# Review of a nanobody design against a Eubacteriales acyl carrier protein

Target, the acyl carrier protein (possibly one domain of it): MALLQLTCNIYGIRMNTVDERLKTIILSTMRIGIDLEDIEEETDLINDLLFDSIQVLRLISRIEEEFAITIENEDSLVELVQNYGLLKGFIEKTVTGDSRC

Starting nanobody: EVQLVESGGGLVQAGGSLRLSCAASGFDISDFGMYWYRQAPGKEREWVAAINVGGNTNYADSVKGRFTISRDNSKNTVYLQMNSLKPEDTAVYYCNVFMYENVEDDENYWGQGTQVTVSS

Predicted starting complex, target first:
């Protein structure tokens, strides 16, 4: 436990989390000028960030590329994009091996 | 041809109000999200407000509670009602629309801008 924690933090080296990577993709895809700190667990990409249908498609494509996953035909996609925390949780569950450090 | 023409800017004292208009032609605003941006001297252009097709809106933190974006689809016009104006709101205000050709390509249209000057 202590050694694992030490190797992650002792040299100031941090790996980007799913949270950080997903927020970067959302910011690059959205058309409004909010900050990273304004994206919260309950954030609705449709009604709060005003994503239209094309922006949702762009978002999904960028997530698939960034995380090397497939989101095709996900039945709950609308629910996921309307709740940042659920979207993040879905990605975290789908990605294997990304928890290093 | 897509055109956006802003109007309604001017000189106003702090605490005052202005209503900006953006008259659109060459497309139907009811089909697109519409945006207001502003650019103060020596600063980068910054987002101010947006309204989507469904009528949902959002605002930059610096103007929230003071500015209201709205649209009149029958006049093909977008408005920005600016209340409780501050000297920091002094800028050229731009209307904007993105039009998509495909998932990866945007065409970005801007008006010429309207100057708003808020004196203290």
């Amino acid at each position: 436990m202590a050694l694992l924690q030490l190797t992650c933090n002792i040299y100031g080296i941090r790996m980007n989390t799913v949270d950080e990577r997903l927020k970067t993709i959302i910011l690059s895809t959205m058309r409004i000028g909010i900050d990273l700190e304004d994206i919260e667990e309950e954030t609705d990409l449709i009604n709060d960030l005003l994503f239209d249908s094309i922006q949702v498609l762009r978002l999904i494509s960028r997530i698939e590329e960034e995380f090397a996953i497939t989101i095709e035909n996900e039945d709950s996609l609308v629910e996921l994009v309307q709740n940042y925390g659920l979207l993040k949780g879905f990605i975290e569950k789908t990605v294997t091996g990304d928890s290093r450090c | 041809e897509v055109q956006l023409v802003e109007s309604g800017g001017g000189l106003v004292q702090a605490g005052g109000s202005l209503r900006l208009s953006c008259a659109a032609s060459g497309f139907d605003i009811s089909d697109f999200g519409m945006y207001w941006y502003r650019q103060a001297p020596g600063k980068e252009r910054e987002w101010v407000a947006a309204i989507n097709v469904g009528g949902n809106t959002n605002y930059a933190d610096s103007v929230k509670g003071r500015f209201t974006i709205s649209r009149d689809n029958s006049k093909n016009t977008v408005y920005l009602q600016m209340n409780s104006l501050k000297p920091e709101d002094t800028a050229v205000y731009y209307c904007n629309v993105f039009m998509y050709e495909n998932v990866e390509d945007d065409e970005n249209y801007w008006g010429q801008g309207t100057q708003v000057t808020v004196s203290s």

The site spanned the target's R31–I34 loop and its I46–R58 stretch of helix and loop. At the start, binder Y35, Y37 and F98 gathered around target R31, while framework W47 lay against target I32 and G33. CDR2 met target N47, D48 and L50, and CDR3 reached target I54, L57 and R58. Numbering is sequential along each chain and follows no antibody scheme.

All structures and effects on binding were computed, not measured.

1. The first variant combined Y35F, F98T, Y100F and V103N, and it ranked worse than the starting design. Binder F35 still packed against target R31, and F100 spread over target R31, I54 and Q55. However, T98 only grazed target R31, and N103 lost the valine's packing on target L57 and backbone hydrogen bond to R58. New contacts from binder E101 and E104 to target arginines apparently did not compensate.

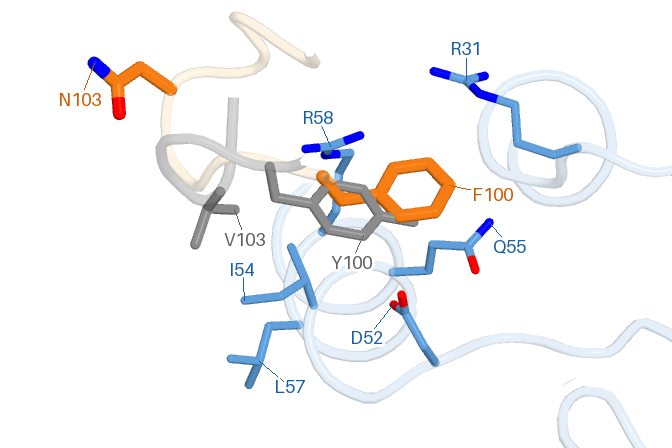
Y100F and V103N near target R31, I54, L57 and R58, with old side chains gray, new ones orange and target residues blue. Throughout, dashed lines are the polar contacts of just the one model drawn; the discussion ignores those that don't recur across predictions.

2. A50I, in CDR2, was predicted to impair binding severely. The alanine had sat at the edge of contact with target I32 and L50, and with isoleucine no reliable complex could be modelled. Although those neighbors are hydrophobic, there may be too little room for a branched side chain.

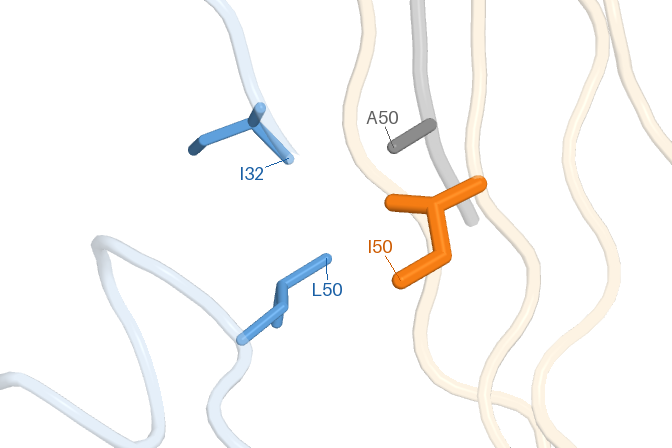
A50I beside target I32 and L50.

3. With G33I and F98Y, the modelled interaction got stronger, and both edits entered the running best. The CDR1 glycine had made no lasting contact, whereas isoleucine packed against target L50 and D52. Binder Y98 lay on target R31 as the phenylalanine had. Filling vacant space at position 33 is a plausible explanation, though neither edit was tested alone.

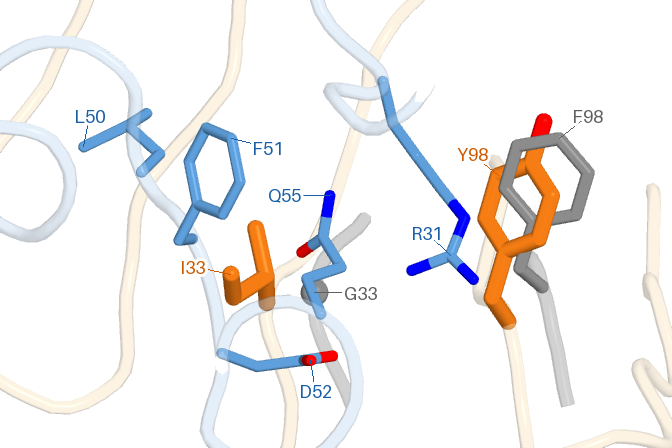
G33I and F98Y with target R31, L50 and D52.

4. N58F, Y98W, Y100Q and D106N together ranked worse than the running best. The nanobody adopted a different pose, with W98 against a patch including target I46, V56 and V78, and Q100 hydrogen-bonded to target Q82. Binder F58 lost the hydrogen bond to the backbone of target D48, and N106 lost the salt bridges to target R31 and R58. The new packing seemingly did not repay those polar losses.

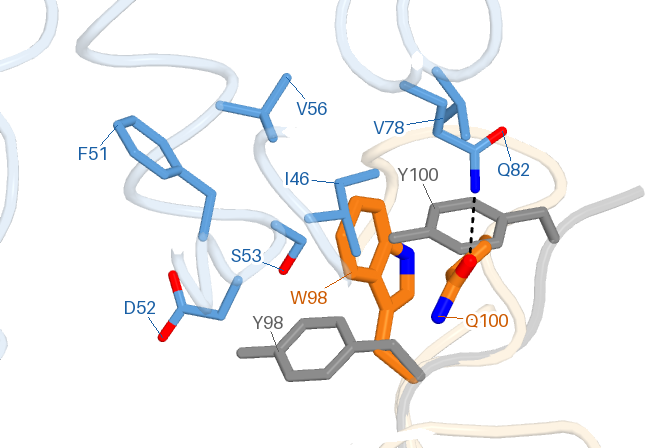
Y100Q and Y98W near target I46, V56, V78 and Q82, with the old binder laid onto the new pose.

5. Y98I left predicted binding about the same, and the running best kept its tyrosine. Both side chains packed against target R31, which suggests that this contact needs some nonpolar bulk but not necessarily a ring or hydroxyl.

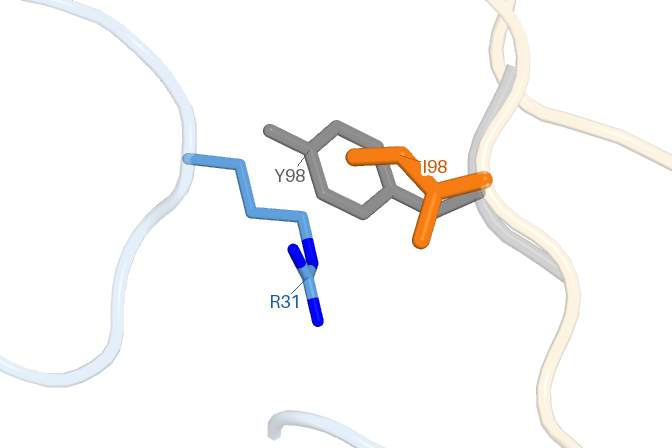
Y98I beside target R31.

6. The variant carrying D28T, Y98L, E101D and E104Y was predicted to weaken binding. Binder L98 stayed on target R31, and the other edited positions had little or no contact before or after. Binder N96 and N108 gained hydrogen bonds to target R31, while Y37 lost its bond to that residue's backbone. These mixed changes do not clearly explain the decline.

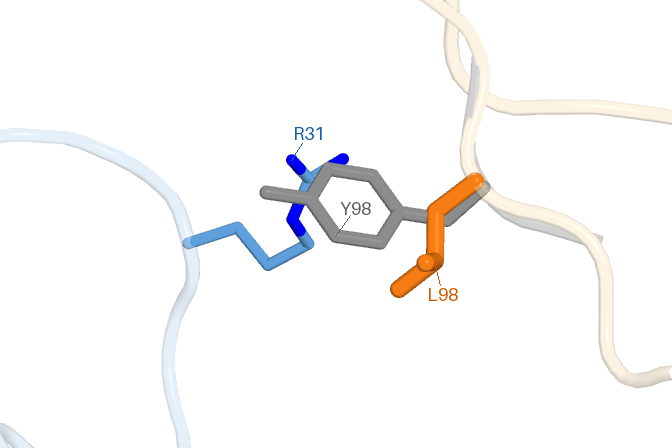
Y98L beside target R31.

7. I33M, Y35E, Y100S and D105K ranked far worse, with no dependable pose. In the running best, binder I33 had covered target L50 and D52, Y35 had rested on target R31, and Y100 had hydrogen-bonded to target D52 while packing on I54 and R58. Binder D105 had been marginal. Exchanging both tyrosines for smaller polar residues may have removed too much packing surface.

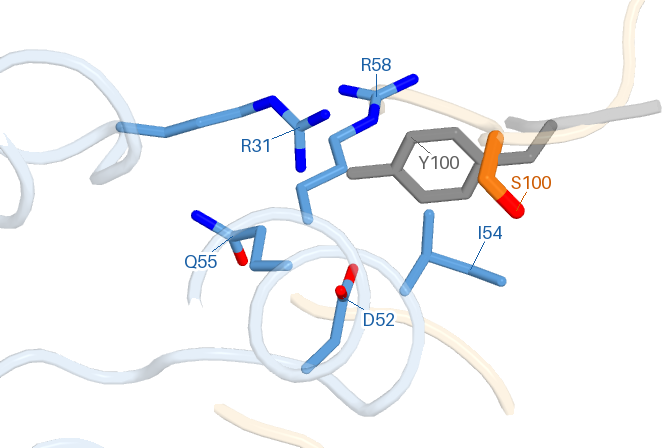
Y100S near target D52, I54 and R58, with the variant laid onto the earlier design's pose.

8. Under I33F, Y35E, V103E and D106R, the modelled interaction got much weaker, and no convincing complex emerged. The edits put a positive charge where binder D106 had paired with target R31 and R58, so repulsion is one likely cause. They also replaced binder I33, Y35 and V103, all interface residues, which leaves the blame unassigned.

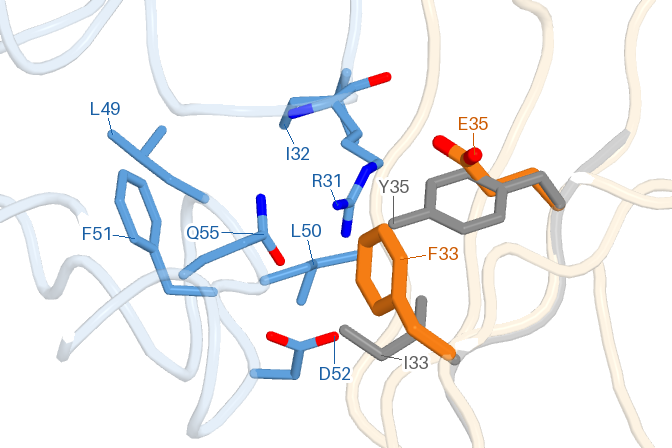
I33F and Y35E near target R31, L50 and D52, overlaid on the earlier design's pose.

9. N56Y was predicted to improve binding and was carried forward. Like the asparagine, the CDR2 tyrosine packed against target N47, and nearby binder N52 gained a hydrogen bond to that same residue. The broader ring may cover the target's amide better and hold it in position for this bond.

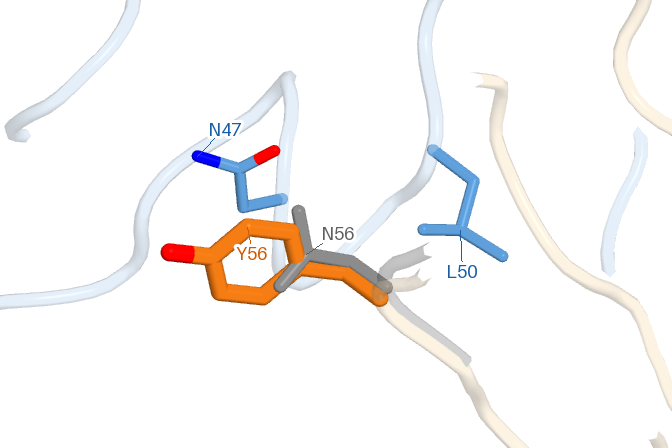
N56Y with target N47 and L50.

10. Pairing A50W with E104W gave a variant that ranked far worse and could not be placed reliably on the target. Binder A50 had only brushed target I32 and L50, and E104 had only brushed target R58. Crowding at binder position 50 would agree with variant 2, although E104W may have contributed.

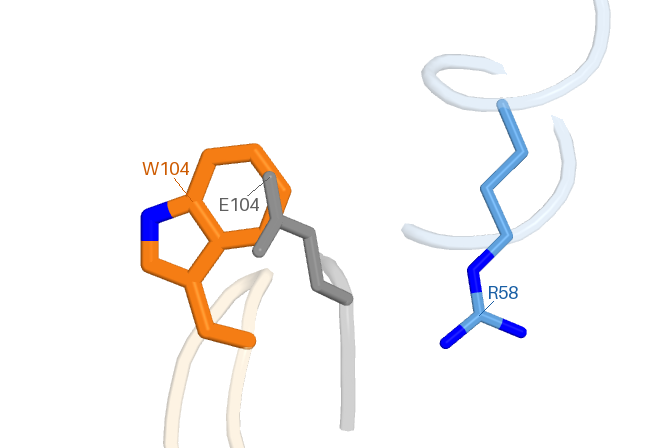
E104W beside target R58, overlaid on the earlier design's pose.

11. Y35F, N52S, T57V and V103I were predicted to weaken binding sharply, leaving no credible pose. Binder N52 had hydrogen-bonded to target N47 and the I46 backbone while packing on L50, and serine may be too short to do the same. The other edits, near target R31, L50 and R58 respectively, were chemically mild but cannot be ruled out.

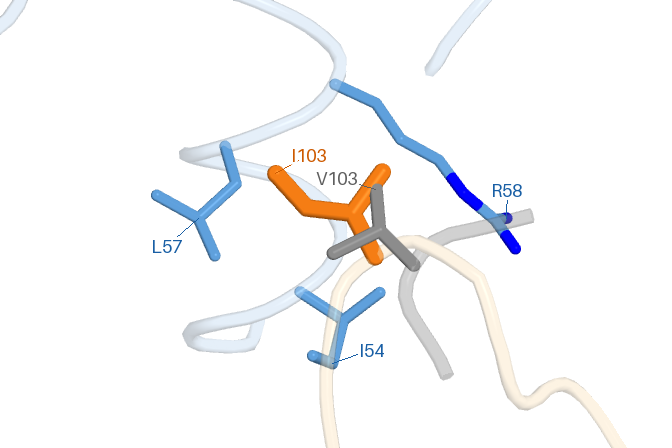
V103I near target I54, L57 and R58, overlaid on the earlier design's pose.

12. D106N alone made the modelled interaction much weaker. The aspartate had formed salt bridges with target R31 and R58, and without it the nanobody had no well-defined placement. Asparagine is nearly the same size but neutral, so the negative charge appears to anchor this pose. Variant 4, which included the same edit, had also left the pose.

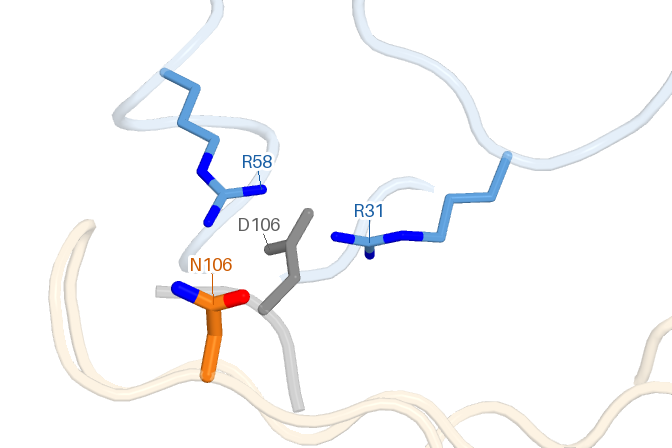
D106N with target R31 and R58, overlaid on the earlier design's pose.

13. D31P, M34P, Y100W and D106E ranked better, and all four joined the running best. Binder W100 kept the hydrogen bond to target D52 and the packing on D52 and I54, added S53, and gave up the tyrosine's contacts with R31 and R58. Binder E106 still bridged those arginines, despite lying near the like charge of target D52. Neither proline made steady contact, though they may have shaped CDR1. Elsewhere, binder Y35 gained packing on target I32, and binder N58 on target L50. No single edit can be credited.

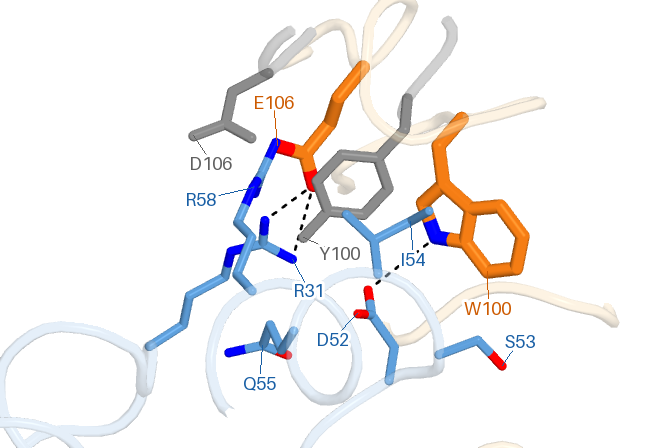
Y100W and D106E with target R31, D52, S53, I54 and R58.

14. Predicted binding was greatly impaired by the combination of I33K, A50N, N58L and W100N, which yielded no trustworthy complex. Polar side chains replaced binder I33 and W100, which had covered target L50 and D52–I54. Binder position 50 also grew, and N58 lost the amide suited to bonding with the backbone of target D48. Any of these changes could have been responsible.

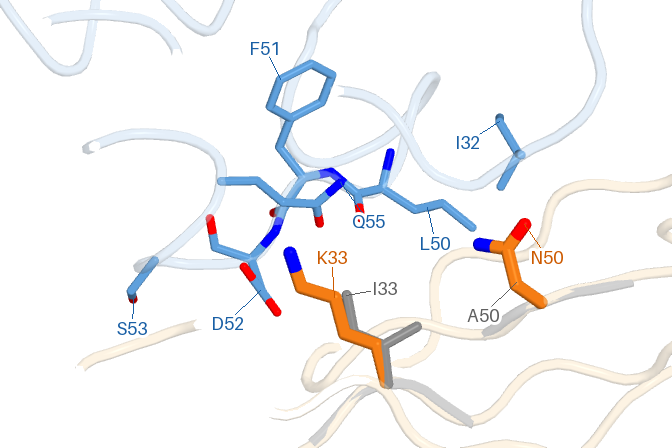
I33K and A50N near target I32, L50 and D52, overlaid on the earlier design's pose.

15. Y56F made no appreciable difference to the ranking, so tyrosine stayed. Phenylalanine also packed against target N47, suggesting that the gain in variant 9 came from the ring and owed little to the hydroxyl.

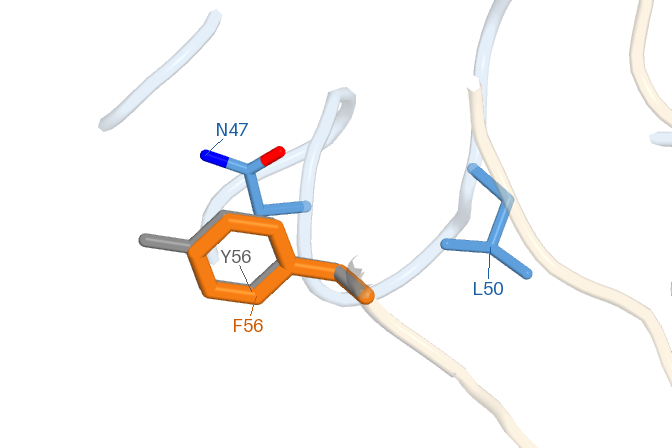
Y56F with target N47 and L50.

16. I33L, N52Y, Y98L and E106R ranked far worse, and the pose could not be established. Arginine would be expected to repel target R31 and R58, the glutamate's former partners. A bulky tyrosine could also have disrupted the hydrogen bonds from binder N52 to target I46 and N47. The effects of the leucines could not be separated from these.

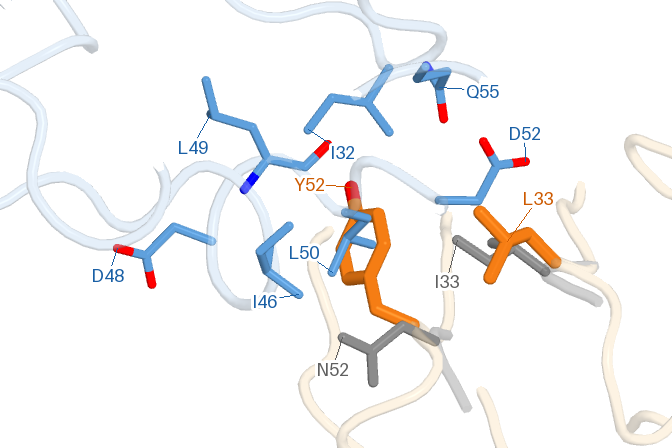
N52Y and I33L near target I46, L50 and D52, overlaid on the earlier design's pose.

17. I33M was predicted to weaken binding and was not kept. Methionine packed against target L50 and D52 just as isoleucine had, so the contacts alone do not explain the result. A compact, branched side chain may fit there more snugly than a long, flexible one.

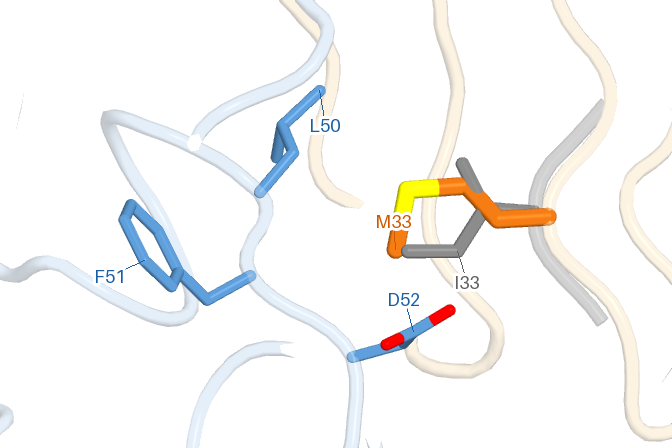
I33M with target L50, F51 and D52.

The best design overall was variant 13, which carried D31P, G33I, M34P, N56Y, F98Y, Y100W and D106E. It ranked far better than the start, and its interface was predicted with confidence.

Final nanobody: EVQLVESGGGLVQAGGSLRLSCAASGFDISPFIPYWYRQAPGKEREWVAAINVGGYTNYADSVKGRFTISRDNSKNTVYLQMNSLKPEDTAVYYCNVYMWENVEDEENYWGQGTQVTVSS

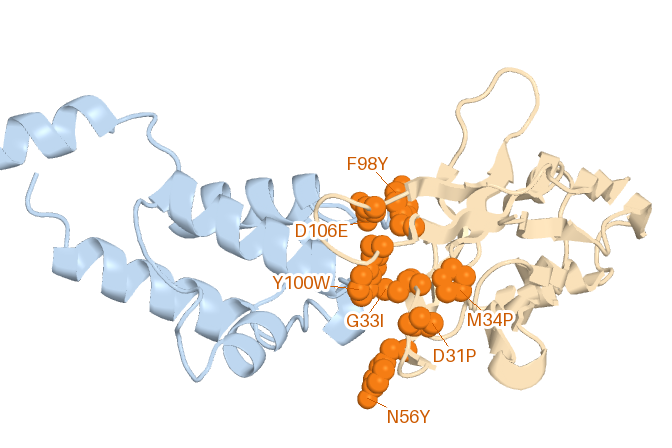
The final complex, with the target pale blue, the binder pale orange and side chains that differ from the start as orange spheres.

Against this target, the predictions favor an acidic residue at binder position 106, where either aspartate or glutamate paired with target R31 and R58. They also favor isoleucine at 33 against target L50 and D52, an aromatic ring at 56 against target N47, and a small alanine at 50. At position 98, tyrosine and isoleucine served about equally well against target R31.

Evidence from combined edits is less direct, but supports a large aromatic at binder position 100 that can hydrogen-bond to target D52, along with tyrosine at 35, asparagines at 52 and 58, and valine at 103. Framework Y37 and W47 contacted the target's R31–G33 segment but were never edited. The predictions argue most clearly against removing the negative charge at binder position 106 or adding bulk at 50, and more mildly against methionine at 33.